User: The target is a histidine kinase from Pelagibaculum spongiae, possibly just one domain: MHMIGQSEMQHLDNEVLDELQDIMGKDFSLLISTFVSDSLHRFESMRDHWVAGDMVALSRDVHSLKGSSSNVGAVSLSEFCQQLEVQVKAGEMDSIEMILDMIGKERSTVCQLMEVFL
The starting design is a 78-residue minibinder: DEEEEEEEEEEEEEIEEEFDELIERVVKKLKIFFKRRLRRASSPEEIEEEEDQFAELIESFVSYLYREREEAIEELRQ

Predicted complex (target, then binder):
Amino acid sequence: MHMIGQSEMQHLDNEVLDELQDIMGKDFSLLISTFVSDSLHRFESMRDHWVAGDMVALSRDVHSLKGSSSNVGAVSLSEFCQQLEVQVKAGEMDSIEMILDMIGKERSTVCQLMEVFL
Amino acid sequence: DEEEEEEEEEEEEEIEEEFDELIERVVKKLKIFFKRRLRRASSPEEIEEEEDQFAELIESFVSYLYREREEAIEELRQ
């Protein structure tokens, strides 16, 4: 039986990736490598700032990850980052750790899928 | 040895030039991507969001490559 929820969850926007690949040519894999490395670094920074209670830095980090995710077509990752950014700016602390976990899992999935471009 | 020292300086300059050319080339390509996305934007809010996303992408990319350049130079000096 095909699980509709999993097949409807879009990790990557292929139209964005096709356009990037067309423009970047031989540099496309470098762009993907940069995203993979930076997204990990940024996510670890987000977790550290959450633990330290530095909500300003957490908001800045998630905004950056949202932007870079959107640019490479990581649509679900960008959406989770948007959710976290909204909660942080609203001062709603109850859901932040859960959304951070969702971001971490989605980042890992996106980066695994992007290995085909490396 | 003056000749050996000159060779090491030339190798470091070549690495720096290669990374600078790479960064410049990729930034030009990302600007093309950004201009295409801006043409699709229909409101001031969408334009601002695209500009913000582009700035974050450039910062991420350039920072990563500067770190790679410094690591390449450090390896040469070892």
How does it sit?

Advisor: All structures and binding outcomes here are computed, not measured. The binder's first helix lays Val26, Leu30 and Phe33 against a greasy patch around target Leu20, Ile23 and Met24, while its basic residues pair with target Glu19, Asp22 and Asp27. Its second helix reaches from target Leu30 and Asp38 to His63 and Asn71. This design is the first parent, the best so far against which mutations are judged.

User: What does Ser60→Ala do to affinity?

Advisor: It is predicted to leave it about the same, so the parent stays. In the second helix, alanine still touches target Asp38 but cannot hydrogen-bond to it, suggesting that serine's bond adds little.

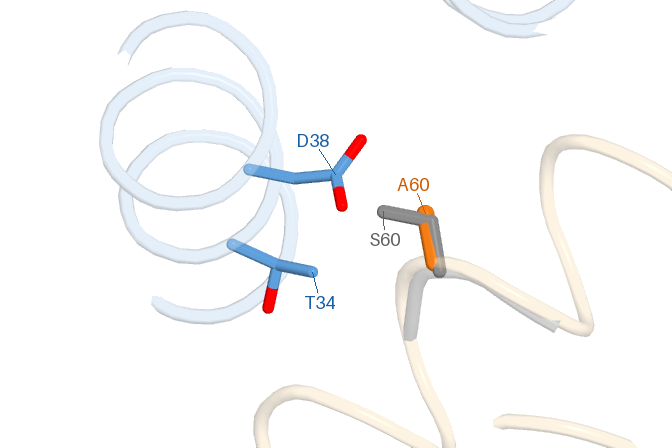
Ser60→Ala beside target Thr34 and Asp38, with the old side chain gray, the new orange and the target's residues blue. Throughout, dashed lines are the polar contacts of just the one model drawn; the text goes by what most predictions agree on, which may be fewer bonds.

User: Should I worry about Arg40→Gln, Gln53→Met and Tyr64→Arg?

Advisor: No, predicted binding hardly moves, and the parent stays. Gln40 loses the salt bridge to target Glu19, and Met53 trades a hydrogen bond to target Ser70 for nonpolar contact. Arg64 hydrogen-bonds to target Ser33 and Thr34, and binder Arg67 picks up target Asp38. Gains may offset losses.

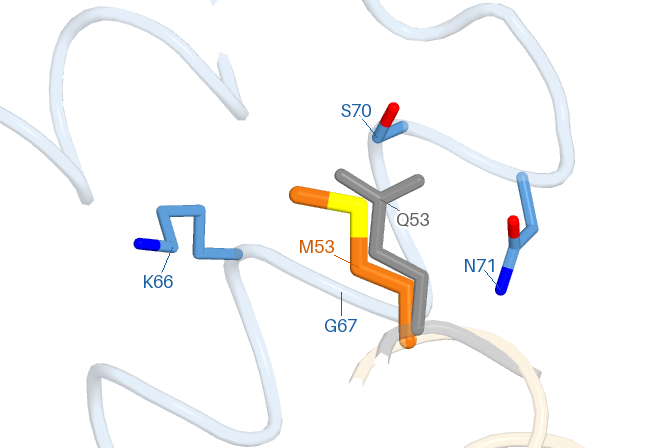
Gln53→Met with target Lys66, Gly67, Ser70 and Asn71.

User: How do Leu22→His, Arg40→Asn and Leu65→Val affect the bound state?

Advisor: It is destabilised in the prediction, so they are dropped. His22 adds a hydrogen bond to target Asp27, but Asn40 loses target Glu19 and the shorter Val65 no longer reaches target Leu30. Thinner cover over that leucine may contribute.

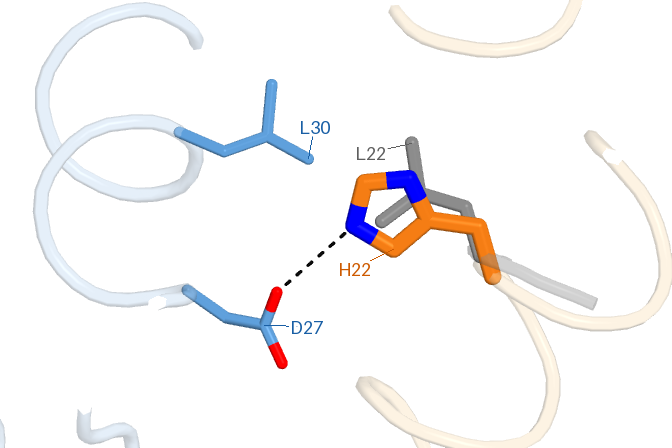
Leu22→His with target Asp27 and Leu30.

User: What happens to affinity with Leu22→Tyr, Phe61→Tyr and Tyr64→Phe?

Advisor: Predicted affinity falls, and the parent stands. Tyr22 and Phe64 keep their predecessors' contacts. Tyr61 leaves target Leu30 and hydrogen-bonds to the backbone of target Leu31, which binder Leu30 stops touching. A hydroxyl may disturb this greasy region.

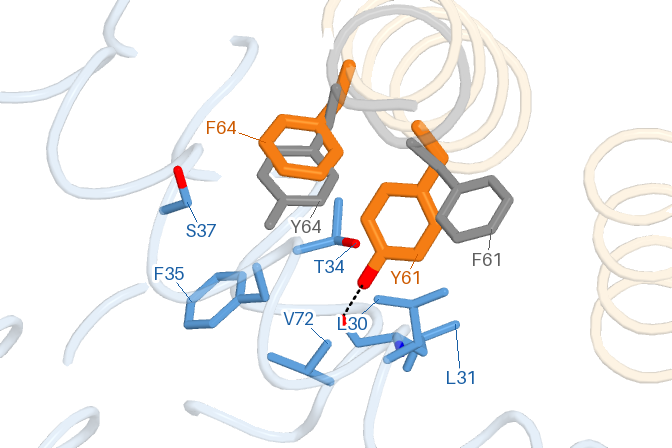
Phe61→Tyr and Tyr64→Phe among target Leu30, Leu31, Thr34, Phe35, Ser37 and Val72.

User: Could Glu11→Ser wreck binding?

Advisor: No, it is expected to leave binding alone, and is not kept. Neither side chain at this first-helix position makes lasting contact with the target.

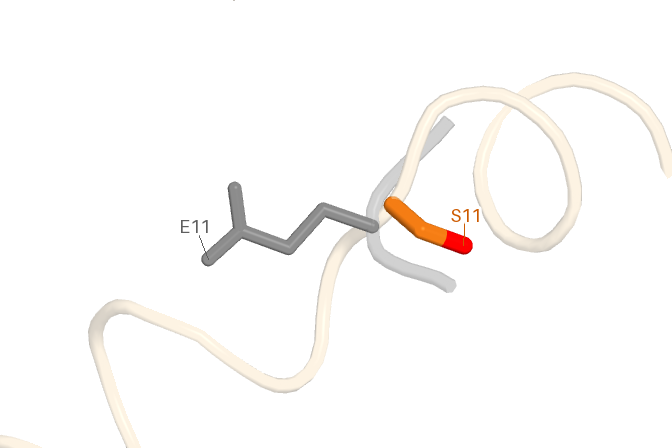
Glu11→Ser, with no target residue near enough to draw.

User: How would you characterise the impact of Arg40→Ile, Glu49→Pro and Glu56→Ile?

Advisor: The modelled complex is less stable, so they are discarded. Salt bridges from binder positions 40 and 49 to target Glu19 and Lys66 disappear. Ile56 touches target Ser64 and Gly67 but gives up the hydrogen bond to that serine. Proline may also strain the second helix.

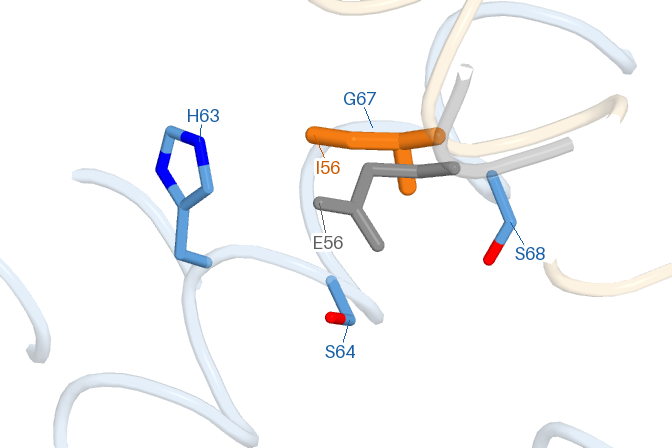
Glu56→Ile with target His63, Ser64, Gly67 and Ser68.

User: What do Arg37→Tyr, Gln53→Ser and Tyr64→Phe do to affinity?

Advisor: They are predicted to reduce it, leaving the parent in place. Position 37 only grazes the target either way. Ser53 moves its side-chain hydrogen bond from target Ser70 to Asn71, and Phe64 loses target Ser37. Phe64 has now appeared in two weaker designs, though never alone.

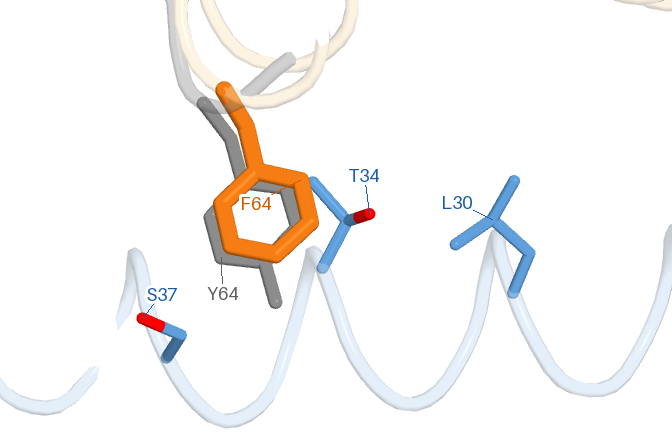
Tyr64→Phe with target Leu30, Thr34 and Ser37.

User: Are Lys31→Leu, Gln53→Asn and Leu57→Met cause for concern?

Advisor: No, they are predicted to enhance binding, and this becomes the parent. The contacts don't explain why. Position 31 stays off the interface, Asn53 keeps glutamine's hydrogen bonds to target Ser70 and Asn71, and Met57 rests on target Asn71 as leucine did. Flexible methionine might simply fit more comfortably.

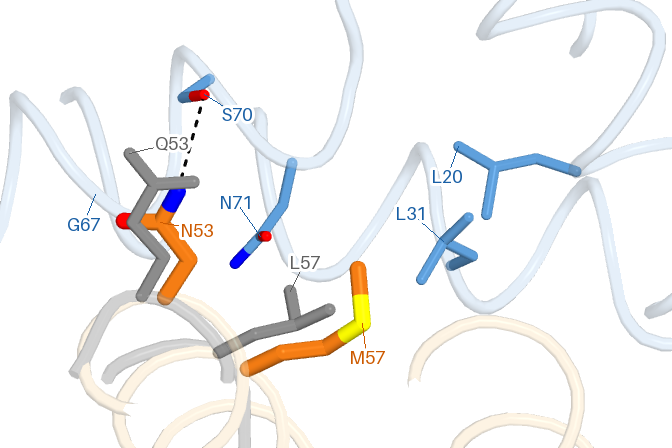
Gln53→Asn and Leu57→Met with target Leu20, Leu31, Gly67, Ser70 and Asn71.

User: What is the impact of Phe33→Tyr on the bound state?

Advisor: It is essentially unaltered in the prediction, so Phe33 stays. The ring still lies against target Glu19, Leu20 and Ile23, and the hydroxyl reaches the backbone of target Asn71. That hydrogen bond may only repay the cost of shedding water.

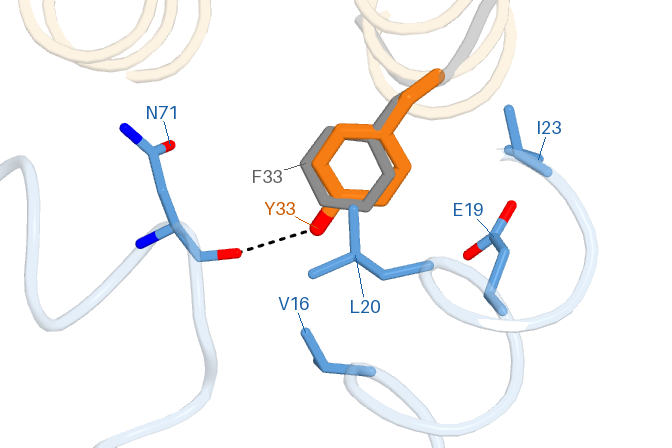
Phe33→Tyr with target Val16, Glu19, Leu20, Ile23 and Asn71.

User: Where does affinity go with Val26→Pro, Leu30→Gln and Phe61→Tyr?

Advisor: Down, by prediction, and none is kept. Pro26 loses target Met24 and could kink the first helix, while Gln30 puts a polar amide against that methionine. Tyr61 touches target Leu30 and Thr34, but binder Leu65 loses target Leu30. Any of these could contribute.

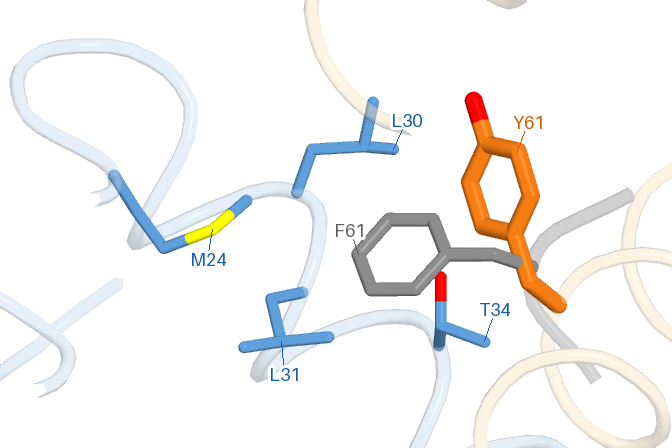
Phe61→Tyr with target Met24, Leu30, Leu31 and Thr34.

User: I'm worried about Ser60→Ala, Phe61→Leu and Ser63→Arg. Should I be?

Advisor: No, predicted binding improves, and all three enter the parent. Ala60 sits against target Asp38, and Leu61 keeps target Leu30 while binder Met57 gains target Leu31. Arg63 forms a salt bridge with target Asp38 where serine made no contact, despite the like charge of target Arg42 nearby. Ala60 was neutral alone earlier, so the other two are likelier contributors.

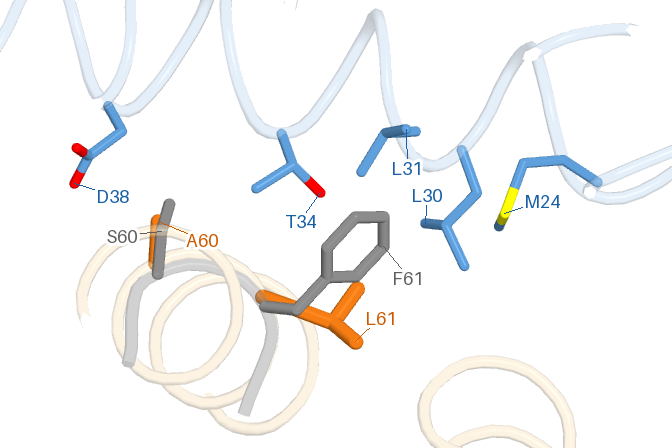
Phe61→Leu and Ser60→Ala with target Met24, Leu30, Leu31, Thr34 and Asp38.

User: How does the complex respond to Arg25→Met, Arg36→Gln and Leu61→Gly?

Advisor: It is strongly destabilised in the prediction, so the parent stays. Met25 and Gln36 cannot keep the salt bridges to target Asp27 and Glu19. Gly61 has no side chain to cover target Leu30 and may loosen its helix. Both helices lose contacts, so blame cannot be assigned.

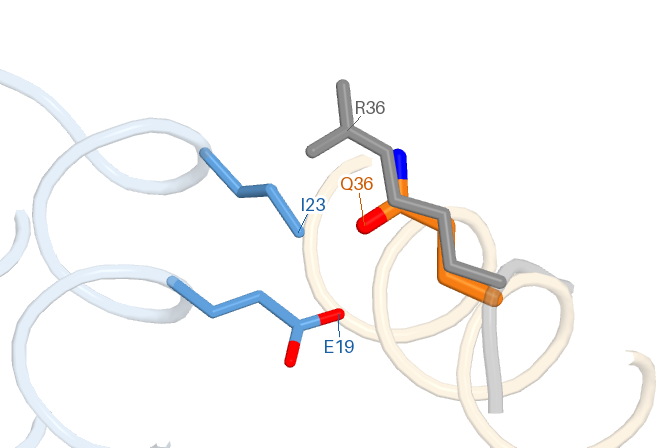
Arg36→Gln with target Glu19 and Ile23.

User: What do Lys29→Phe, Arg36→Tyr and Arg67→Gln do to affinity?

Advisor: They are predicted to cut it sharply, and are dropped. No reliable bound arrangement emerges, so new contacts cannot be read. In the parent, Lys29 and Arg36 both lean on target Ile23 while pairing with target Asp27 and Glu19 respectively, and uncharged rings cannot form those pairs. Arg67 only brushes target His41.

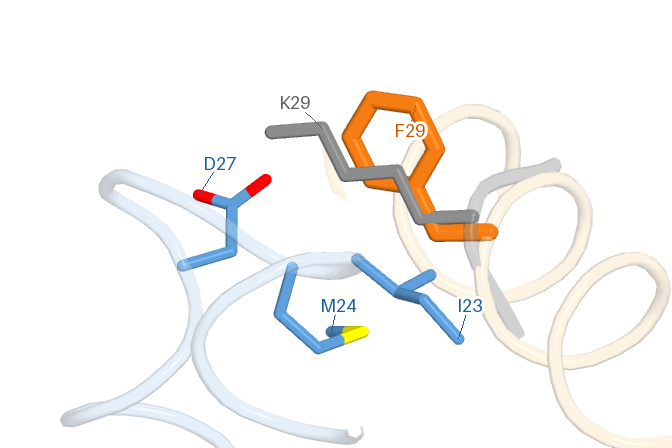
Lys29→Phe with target Ile23, Met24 and Asp27.

User: Might Arg25→Tyr, Ile32→Leu and Arg63→Ala harm binding?

Advisor: Yes, it is predicted to worsen greatly, and the parent holds. Tyr25 and Ala63 forfeit the salt bridges to target Asp27 and Asp38, and Leu32 draws back from target Ile23. Easing the repulsion from target Lys26 and Arg42 apparently fails to compensate.

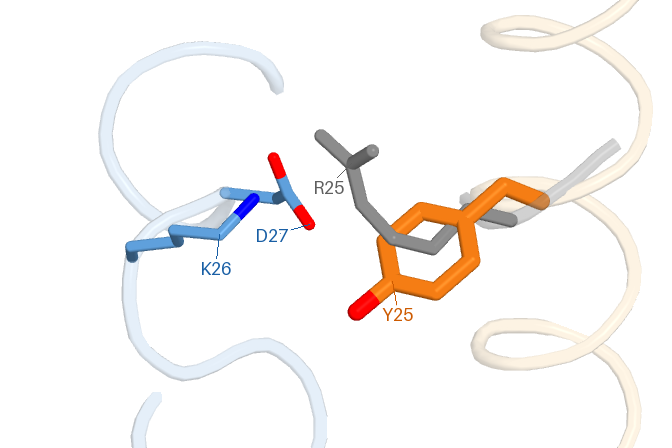
Arg25→Tyr with target Lys26 and Asp27.

User: How would you describe the effect of Val26→Ala on the bound state?

Advisor: Its computed stability is about the same, so Val26 stays. Valine touches target Met24 and Asp27, whereas alanine only skims target Met24 and Leu30. Bulk here seems dispensable.

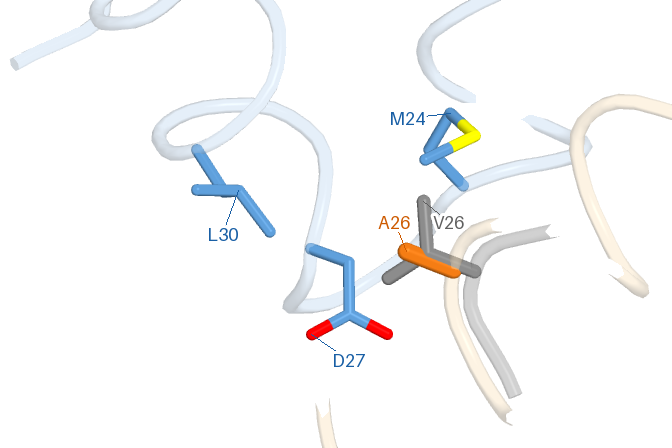
Val26→Ala with target Met24, Asp27 and Leu30.

User: What does Phe54→Thr do to affinity?

Advisor: It is predicted to raise it, and is carried forward. Both side chains only graze target Asn71, so the effect is probably indirect. Binder Asp52 gains a hydrogen bond to target His63, while binder Asn53 loses its backbone bond to target Asn71 and Leu61 leaves target Leu30. Removing the ring may let the second helix settle differently.

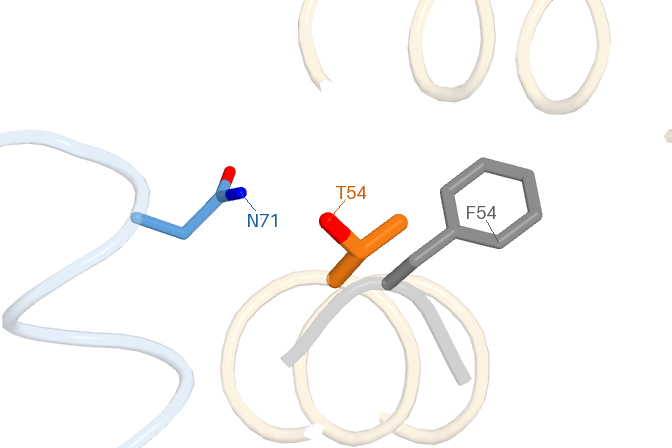
Phe54→Thr beside target Asn71.

User: Which design comes out best?

Advisor: That one, with a confidently modelled interface and far better predicted binding than the start. It carries Lys31→Leu, Gln53→Asn, Phe54→Thr, Leu57→Met, Ser60→Ala, Phe61→Leu and Ser63→Arg.
Its sequence is: DEEEEEEEEEEEEEIEEEFDELIERVVKKLLIFFKRRLRRASSPEEIEEEEDNTAEMIEALVRYLYREREEAIEELRQ

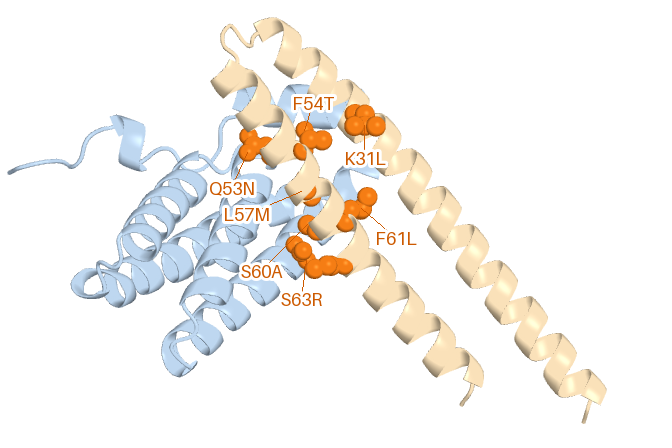
The final complex, target pale blue and binder pale orange, with side chains that differ from the start as orange spheres.

User: So what does this target want from a binder?

Advisor: The predictions favor a nonpolar centre edged with complementary charges. Binder Leu30, Ile32 and Phe33 cover the patch around target Ile23 and Met24, with tyrosine also tolerated at 33. Binder Met57 nestles among target Leu31, Thr34, Phe35, Ser68, Asn71 and Val72. Beside it, a small residue suits position 60 and leucine suits 61, while Leu22, Tyr64 and Leu65 cover target Leu30. Threonine is preferred to phenylalanine at binder position 54.

Around the edge, they favor binder Arg25 and Lys29 facing target Asp27, Arg36 facing target Glu19 and Asp22, and Arg63 facing target Asp38. Binder Asp52 and Glu56 supply hydrogen bonds to target His63 and Ser64.

They disfavor stripping those basic residues, putting proline or glycine in the contacting helices, and placing tyrosine at 61 or phenylalanine at 64. These warnings all come from combined mutations, so they apply more firmly to the combinations than to any single residue.